# An antibody Fv against a Bosea DnaA N-terminal domain-containing protein

The surface this antibody covers is formed by two helices and their neighbouring loops, with small hydrophobic side chains and exposed glycines set among acidic residues. It belongs to a DnaA N-terminal domain-containing protein from an unclassified Bosea.

Target sequence: MAVVPWYDEDDFADLLAIGGHDTDPRQSYQIWYRSAMQSVDDLLRAGNAVAFVTIKPQAYVTWLAGRENTPEMRRRYAEHLATEPREKADAAEANRLG

Starting Fv: VH: EVQLVESGGGLVQPGGSLRLSCAASEFPIRTFVMSWVRQAPGKGLEWVSVILFRTLRLYADSVKGRFTISRDNSKNTLYLQMNSLRAEDTGVYYCARTKGRYFDYWGQGTLVTVSS VL: DIQMTQSPSSLSASVGDRVTITCQASQDIGNRLNWYQQKPGKAPKLLIFDASSLYTGVPSRFSASGSGTDFTFTISSLQPEDIATYYCHQYRNYPQTFGQGTRLEIK

A model of the two together, with the target as the first chain:
Amino acid sequence: MAVVPWYDEDDFADLLAIGGHDTDPRQSYQIWYRSAMQSVDDLLRAGNAVAFVTIKPQAYVTWLAGRENTPEMRRRYAEHLATEPREKADAAEANRLG
Amino acid sequence: EVQLVESGGGLVQPGGSLRLSCAASEFPIRTFVMSWVRQAPGKGLEWVSVILFRTLRLYADSVKGRFTISRDNSKNTLYLQMNSLRAEDTGVYYCARTKGRYFDYWGQGTLVTVSS
Amino acid sequence: DIQMTQSPSSLSASVGDRVTITCQASQDIGNRLNWYQQKPGKAPKLLIFDASSLYTGVPSRFSASGSGTDFTFTISSLQPEDIATYYCHQYRNYPQTFGQGTRLEIK
């Protein structure tokens, strides 16, 4: 099971604006989306099942607790949300409520 | 001309509350990241709080739990609710806008004095 | 948190002098550093963004360079209207932070 961090288009600008060494506030969601879908296709071709985990910026920043926003931390948060069915279900509910 | 105008500053006792306003003109505040930055008398600039493009809000540790940033898009106005004020909160409070890299416009500031 | 340390805290120079101010970050911020000018009683004004890019309308006597942790701001020929306090500002991470400022005076 490959866990893939995902973002709603409406939240993407806030995720970039948090900052961090890899974020560019000018990046478009459409370009990100195409790159992300290519990565998903690569995972599927490698024989992985894929689980999308939508990251809500406020819940993520709360979990981050002052640590730097990095690609690794976003991946770890997505994996944290997906580690157990109950935890994944609870995190998805929190993400929808914002 | 793009303008940001702060108001609501004044003299208040420790433990008191103030609500600052920042009225924006010539641009919709919902399309920018909006911040409060303060400056104690004779001191440097200190970032206080930000409301990002949607709903995400961040605060400096020195004000967490006491200050609340908000905006009203229909009035094109940014707010800072300041509760449990302390002497060290004294300073000029600026609102500033950014697209995420730099503060391109700042208001004139509003003075908050917290003193017995 | 990223600490920003400016040097010097103050300096005096004559009109026409070359003035150099430095800013050091406590950790690598890439090029995510801006420079602001603040005159007494006024709001800060952006001069330089992204370490070295001159903001629109800023005179060419202002320049800056650096990346990572060490940054330099230069006025090539000081003018009377350049009397101000200058601040560096990092925007790589929240909390965003400013240097303590450098107060520039004319001799």
């Amino acid at each position: 099971m490959a866990v893939v961090p995902w973002y709603d288009e409406d939240d993407f600008a806030d995720l970039l604006a948090i900052g961090g060494h890899d974020t560019d506030p000018r990046q478009s969601y459409q370009i990100w989306y195409r790159s992300a879908m290519q990565s998903v296709d690569d995972l599927l071709r490698a024989g992985n099942a894929v689980a999308f985990v939508t990251i809500k910026p406020q819940a993520y920043v709360t979990w981050l607790a002052g640590r730097e926003n990095t690609p690794e931390m976003r991946r770890r948060y997505a994996e944290h949300l997906a580690t157990e069915p109950r935890e994944k279900a609870d995190a998805a509910e929190a993400n929808r409520l914002g | 001309e793009v303008q940001l105008v702060e108001s609501g500053g004044g003299l208040v006792q420790p433990g008191g509350s103030l609500r600052l306003s920042c009225a924006a003109s010539e641009f919709p505040i919902r399309t920018f990241v909006m911040s409060w930055v303060r400056q104690a008398p004779g001191k440097g600039l200190e970032w206080v709080s930000v409301i990002l493009f949607r709903t995400l809000r961040l605060y400096a540790d020195s004000v967490k739990g006491r200050f609340t940033i908000s905006r009203d898009n229909s009035k094109n106005t940014l707010y800072l609710q300041m509760n449990s004020l302390r002497a060290e909160d004294t300073g000029v409070y600026y609102c500033a806008r950014t697209k995420g890299r730099y503060f391109d416009y700042w208001g004139q500031g509003t003075l908050v004095t917290v003193s017995s | 948190d990223i600490q920003m340390t400016q040097s010097p805290s103050s300096l005096s120079a004559s009109v026409g002098d070359r003035v150099t101010i430095t800013c050091q970050a406590s950790q690598d911020i890439g090029n995510r550093l801006n420079w602001y000018q603040q005159k007494p009683g006024k709001a800060p004004k952006l001069l330089i963004f992204d370490a070295s890019s001159l903001y629109t309308g800023v005179p060419s006597r202002f320049s800056a360079s650096g990346s990572g942790t060490d940054f330099t701001f230069t006025i090539s020929s000081l003018q009377p209207e350049d009397i101000a306090t200058y601040y560096c500002h990092q925007y790589r991470n929240y909390p965003q932070t400013f240097g303590q400022g450098t107060r520039l005076e004319i001799k």

Every structure and binding effect here comes from computation, not measurement. Binder residues are marked HC (heavy chain) or LC (light chain) and numbered sequentially along each chain; unmarked residues are the target's.

At the start, CDR-H2 lies against the helices around Asp14, while CDR-L1 and CDR-L3 meet the loop around Gly20.

## LC p.Arg32Thr

LC Arg32, in CDR-L1, rests on His21 and hydrogen bonds to the backbone of Gly20, His21 and Thr23. Our calculations indicate that threonine here disfavors complex formation. The variant has no reliable pose, but threonine is probably too short to reach the target as arginine does.

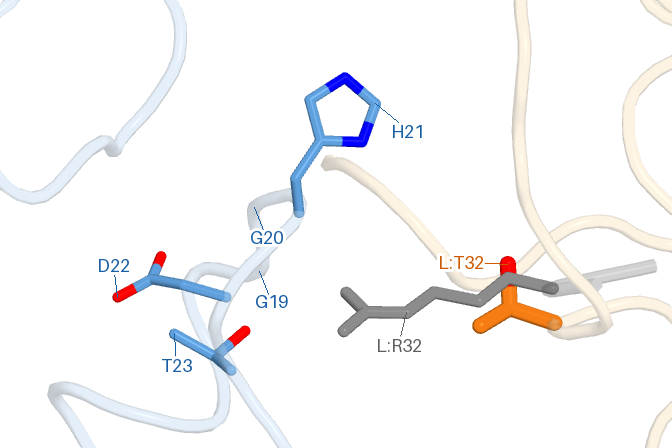
LC p.Arg32Thr beside Gly19 through Thr23, with the old side chain gray, the new one orange and target residues blue. In every panel, a dashed line is a polar contact in that particular model; the discussion ignores those that don't recur across predictions.

## HC p.Leu56Lys / LC p.Asn93Asp

HC Leu56 sits between the helices, touching Asp14, Ile18, Pro57, Gln58 and Val61, and LC Asn93 lies against Glu68. With lysine and aspartate in their places, the predicted hold on the target is looser. Neither can be placed with confidence. A charge in a largely hydrophobic pocket could be responsible, as could an acid beside Glu68.

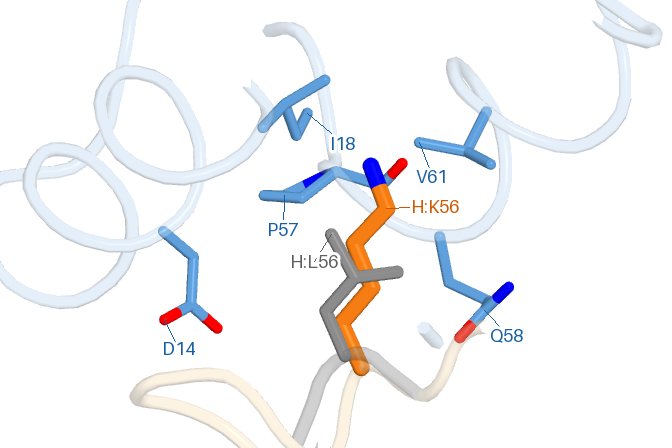
HC p.Leu56Lys, laid onto the earlier design's pose, near Asp14, Ile18 and Val61.

## HC p.Arg101Glu / LC p.Tyr94Leu

HC Arg101, in CDR-H3, lies near the like charge of Arg26, and LC Tyr94 covers Ile18. This pair of mutations is a probable impairment in the model. The new contacts are uncertain. Reversing the charge should remove a repulsion, so losing the aromatic ring may be the cost, but the effects cannot be separated.

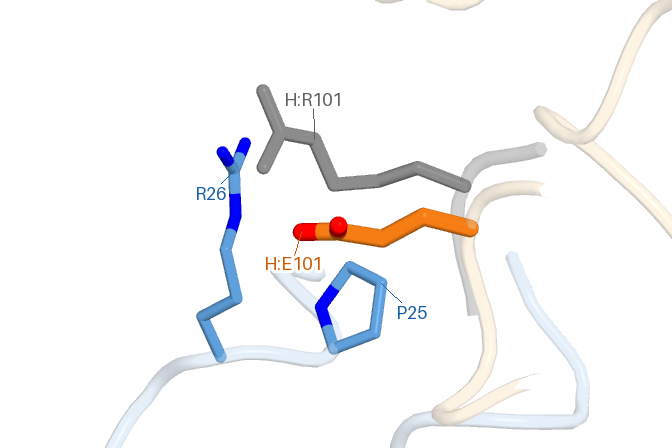
HC p.Arg101Glu beside Pro25 and Arg26.

## HC p.Leu56Phe / LC p.Arg92Tyr

HC Leu56 fills the pocket between the helices, while LC Arg92 pairs backbones with Gly20, touches His21 and forms a salt bridge with Glu68. Following both aromatic substitutions, the Fv is predicted to bind more weakly. No dependable pose emerges; crowding of the pocket and loss of the charge pair are both plausible causes.

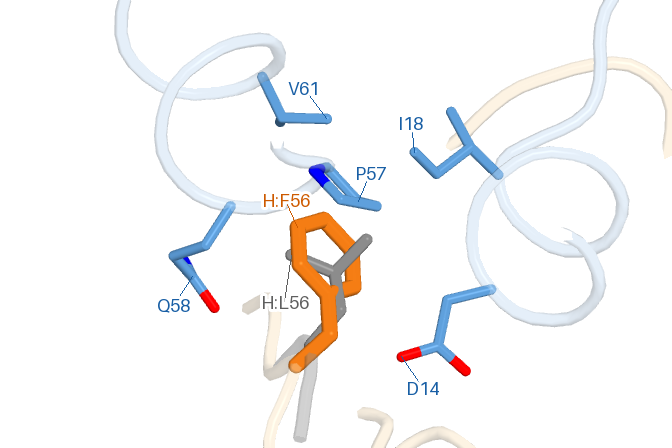
HC p.Leu56Phe among Asp14, Ile18, Pro57, Gln58 and Val61.

## HC p.Phe53Lys

HC Phe53 lies over Ala13 and Ala17, its backbone hydrogen bonded to Asp14. Assuming the binder acquires lysine here, the complex is expected to be less stable. The geometry is unresolved, but a long, charged side chain seems a poor partner for alanine methyl groups.

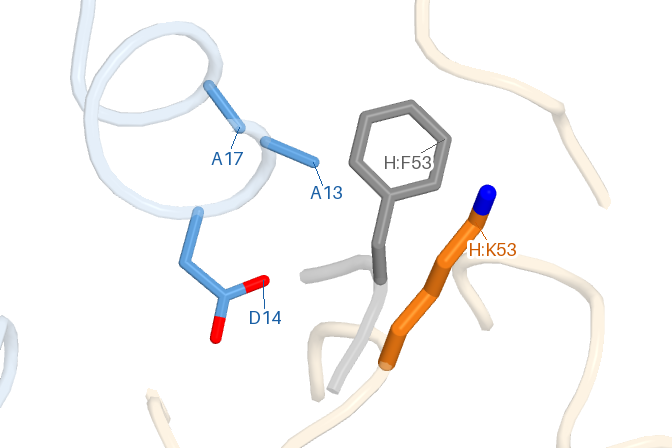
HC p.Phe53Lys beside Ala13, Asp14 and Ala17.

## HC p.Phe53Arg / HC p.Arg57His

This variant changes HC Phe53, on the alanine patch, together with HC Arg57, which only grazes Gln58. Swapping in arginine and histidine is predicted to leave a weaker binder. There is no trustworthy pose to inspect. The result echoes the lysine variant, although the histidine may also contribute.

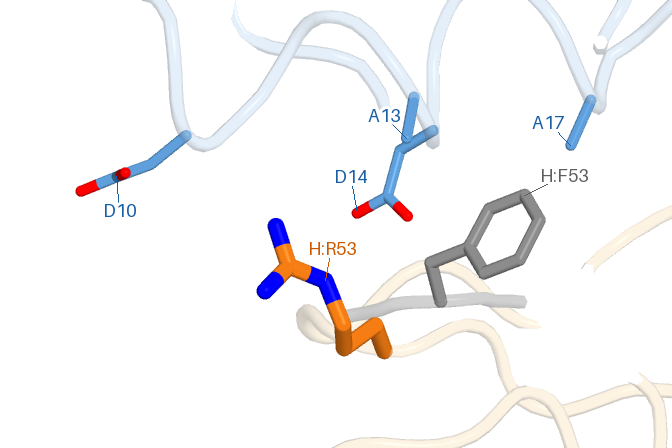
HC p.Phe53Arg near Asp10, Ala13, Asp14 and Ala17.

## LC p.Asn93Ser

LC Asn93, in CDR-L3, leans on Glu68. The calculations indicate that serine disfavors complex formation, so the starting Fv remains the best design so far. The shorter side chain may give up that contact, though the modelled complex is too uncertain to tell.

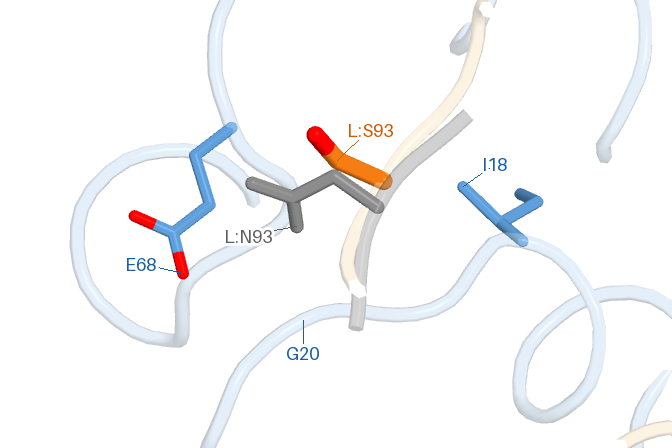
LC p.Asn93Ser with Ile18, Gly20 and Glu68.

## HC p.Arg54Gly

HC Arg54 hydrogen bonds to the Asp10 backbone and lies against Asp14, which its own backbone also binds. With the change to glycine, the predicted hold is tighter, and the mutation is carried forward.

HC Gly54 keeps the backbone bond to Asp14. HC Thr55 gains hydrogen bonds to Asp11, HC Phe53 trades Ala17 for Pro25, and HC Arg101 is no longer close to Arg26, although LC Arg32 loses its bond to His21. Glycine's flexibility probably lets CDR-H2 settle more comfortably against the helix.

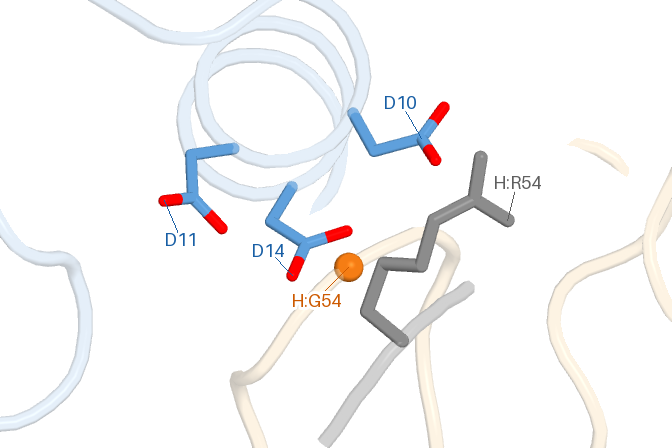
HC p.Arg54Gly beside Asp10, Asp11 and Asp14.

## HC p.Phe53Arg

HC Phe53 now touches Ala13 and Pro25, still bonding to Asp14 through its backbone. Arginine alone at this position is computed to be a probable impairment. Its placement is unclear, but this patch again appears unsuited to a long cation, despite the aspartates nearby.

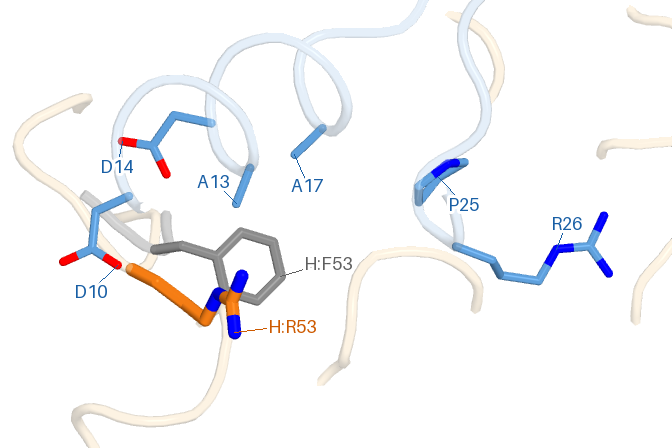
HC p.Phe53Arg near Ala13, Asp14, Pro25 and Arg26.

## HC p.Leu52Phe

In the best design so far, HC Leu52 packs only against Asp14. Following mutation to phenylalanine, the Fv is predicted to bind more strongly, and the change is kept.

The ring spans Asp14, Ala17 and Ile18, probably covering hydrophobic surface that leucine leaves open. Elsewhere, HC Phe53 regains Ala17, HC Arg101 meets Gly20, and LC Arg92 settles against Glu68.

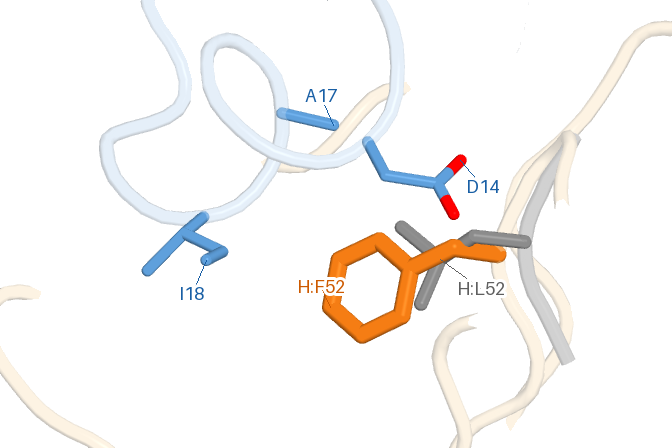
HC p.Leu52Phe beside Asp14, Ala17 and Ile18.

## HC p.Leu58Phe

HC Leu58 makes only glancing contact with Gln58 and Val61. If it becomes phenylalanine, the complex is expected to be about as stable as before, and the mutation is not retained. The ring reaches Val61, but HC Leu56 loses that contact and LC Arg92 stops packing against Glu68, so gains and losses may cancel.

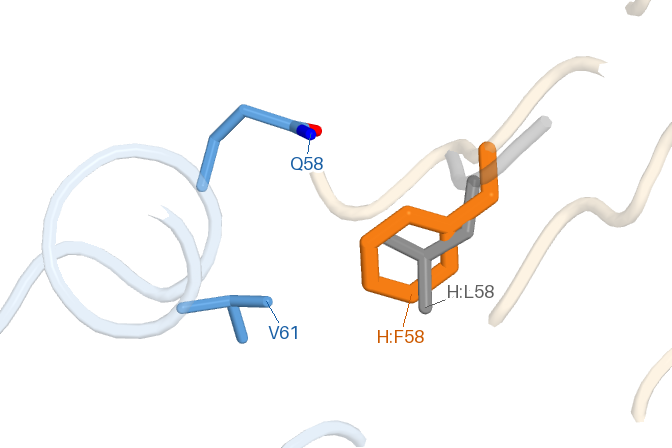
HC p.Leu58Phe beside Gln58 and Val61.

## HC p.Leu56Ile

HC Leu56 still occupies the pocket lined by Ile18, Pro57 and Val61, with its backbone bonded to Asp14. Swapping in isoleucine is predicted to leave a far weaker binder, without a credible pose. Since the two side chains are the same size, shape is the likely issue: branching next to the backbone may spoil the fit.

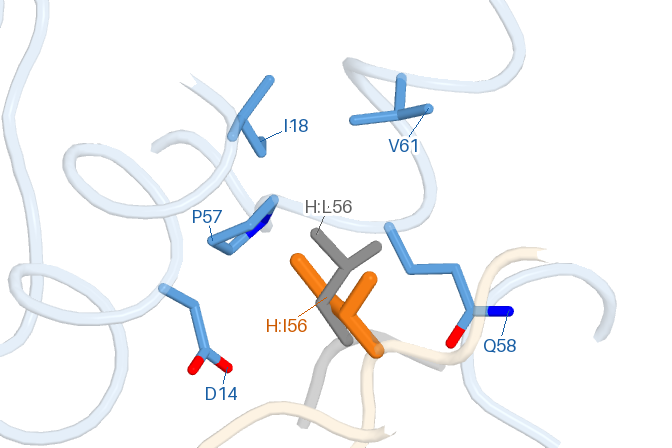
HC p.Leu56Ile among Asp14, Ile18, Pro57, Gln58 and Val61.

## HC p.Phe52Ile

HC Phe52 covers Asp14, Ala17 and Ile18. Our calculations indicate that isoleucine here strongly disfavors complex formation. Its contacts cannot be assigned, but with both leucine and isoleucine trailing phenylalanine, the site seems to reward the reach and flat face of a ring.

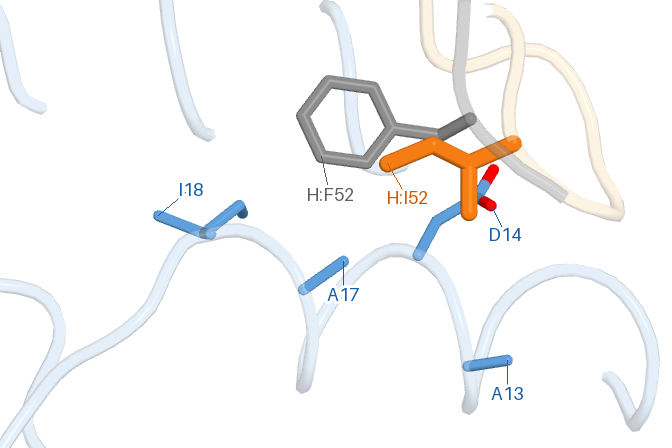
HC p.Phe52Ile near Ala13, Asp14, Ala17 and Ile18.

## HC p.Arg101Leu

HC Arg101 rests against Gly20. On changing it to leucine, the modelled hold is looser. Leucine contacts Pro25 and Arg26 instead, while HC Phe53 loses its packing with Ala17, and LC Arg92 with Glu68. The new contact may draw the Fv away from a better seating.

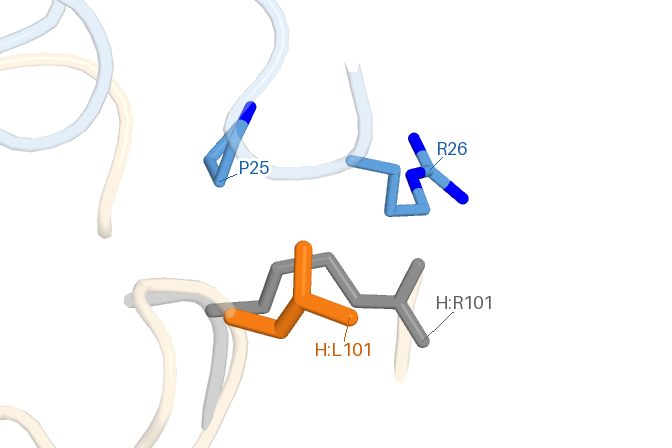
HC p.Arg101Leu beside Pro25 and Arg26, with the old binder laid onto the new pose.

## HC p.Leu56Phe

HC Leu56, wedged between the helices, now becomes phenylalanine with no accompanying mutation. The prediction is a probable impairment. The ring keeps the same neighbours and the backbone bond to Asp14, but LC Arg92 loses both its packing and its salt bridge with Glu68. Extra bulk in the pocket may shift the Fv enough to disturb the light chain.

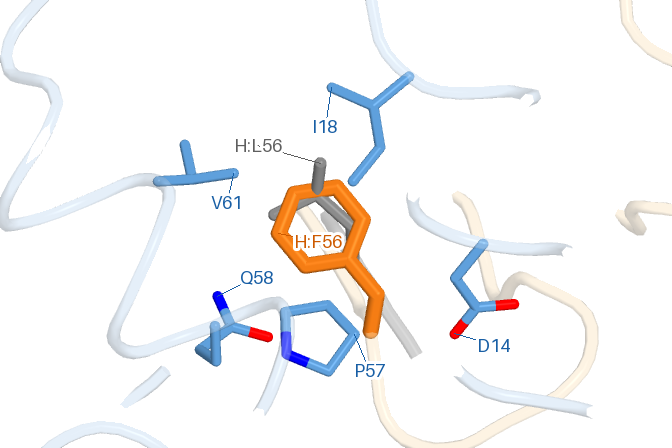
HC p.Leu56Phe with Asp14, Ile18, Pro57, Gln58 and Val61.

## HC p.Phe53Thr / HC p.Arg57Ile

HC Phe53 touches Ala13, Asp14, Ala17 and Pro25 and bonds to Asp14 through its backbone; the backbone of HC Arg57 binds Gln58. Following both mutations, the Fv is predicted to bind more strongly, and the pair is carried forward.

HC Thr53 merely brushes Ala13 and Asp14, and HC Ile57 keeps the bond to Gln58. HC Leu58 now contacts Val61 and LC Asn93 bonds to the Arg67 backbone, while HC Thr55 loses a hydrogen bond to Asp11. These contacts do not clearly explain the gain, and neither mutation can be credited alone.

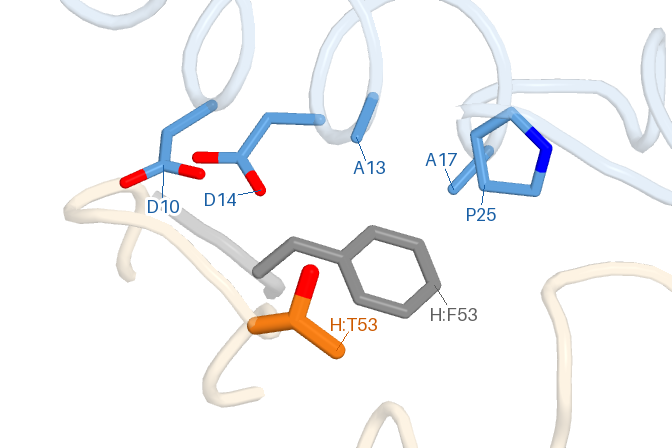
HC p.Phe53Thr near Ala13, Asp14, Ala17 and Pro25.

## HC p.Thr98Val / LC p.Arg32Lys

HC Thr98 has no persistent contact with the target, whereas LC Arg32 by now forms a salt bridge with Glu68. Assuming the binder acquires valine and lysine, the complex is predicted to be less stable.

HC Val98 likewise stays unengaged, and LC Lys32 only skims Gly19. LC Asn93 loses its bond to Arg67, although HC Arg101 gains a salt bridge with Asp22. Losing the Glu68 pairing is the likelier cause, but an indirect effect of the valine remains possible.

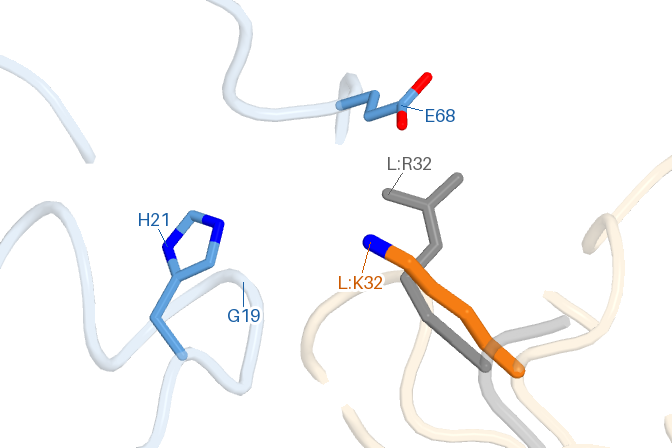
LC p.Arg32Lys with Gly19, His21 and Glu68.

## HC p.Gly100Ala / LC p.Arg92Tyr

HC Gly100 sits just within reach of Ala17, Gly19 and Gly20, and LC Arg92 lies against Glu68. Swapping in alanine and tyrosine is predicted to leave a far weaker binder.

HC Ala100 touches Pro25, while LC Tyr92 contacts His21 and Glu68, hydrogen bonding to the latter. However, HC Arg101 loses Gly20 and LC Asn93 loses Arg67. The added methyl group or the missing positive charge could matter, though the contacts hardly account for so large a drop.

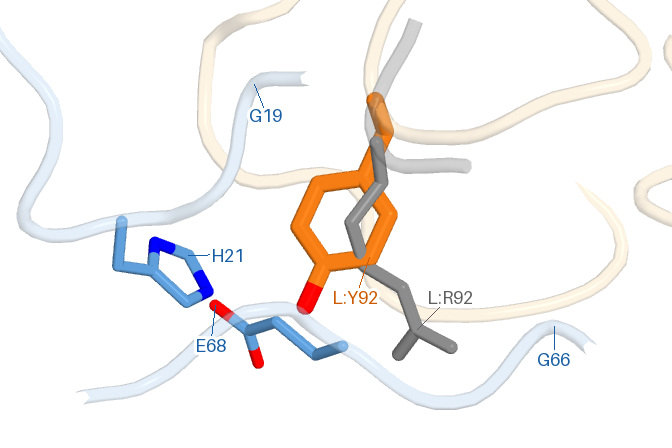
LC p.Arg92Tyr with Gly19, His21, Gly66 and Glu68.

## HC p.Leu52Phe / HC p.Phe53Thr / HC p.Arg54Gly / HC p.Arg57Ile

The best design overall combines these CDR-H2 mutations with an unchanged light chain. It is predicted to bind far better than the starting Fv, with a confidently modelled interface.

Final Fv: VH: EVQLVESGGGLVQPGGSLRLSCAASEFPIRTFVMSWVRQAPGKGLEWVSVIFTGTLILYADSVKGRFTISRDNSKNTLYLQMNSLRAEDTGVYYCARTKGRYFDYWGQGTLVTVSS VL: DIQMTQSPSSLSASVGDRVTITCQASQDIGNRLNWYQQKPGKAPKLLIFDASSLYTGVPSRFSASGSGTDFTFTISSLQPEDIATYYCHQYRNYPQTFGQGTRLEIK

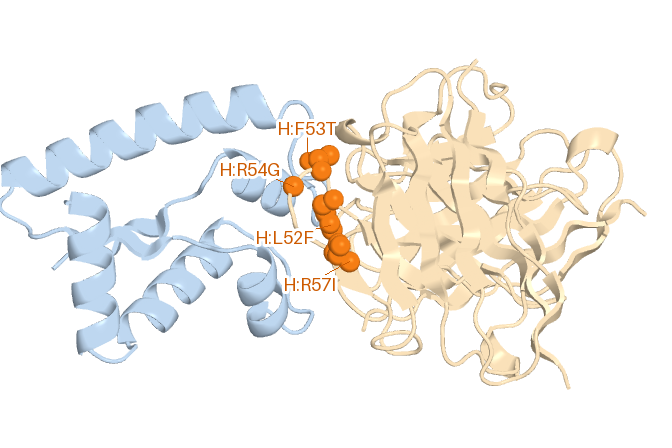
The whole final complex, with the target pale blue, the binder pale orange and side chains that differ from the start as orange spheres.

## What this target wants from a binder

The predictions favor a CDR-H2 whose backbone grips Asp14 through HC Gly54, HC Thr55 and HC Leu56, and Gln58 through HC Ile57. Around that anchor they prefer an aromatic ring at HC 52 over Ala17 and Ile18, glycine at HC 54, and leucine specifically at HC 56, between the helices. HC Thr53 and HC Ile57 are supported only as a pair, and leucine suffices at HC 58, against Val61.

Along the target's loops, they favor keeping HC Arg101 against Gly20, LC Arg32 and LC Arg92 beside Glu68, and LC Asn93 on the backbone of Gly66 and Arg67. LC Tyr91 covers Gly19 and Gly20, and LC Tyr94 covers Ile18.

They argue against long cations at HC 53, isoleucine at HC 52 or HC 56, extra bulk at HC 56, and shorter side chains at LC 32, LC 93 or HC 101. The case against altering HC Gly100, LC Arg92 or LC Tyr94 is less certain, because it rests on paired mutations alone.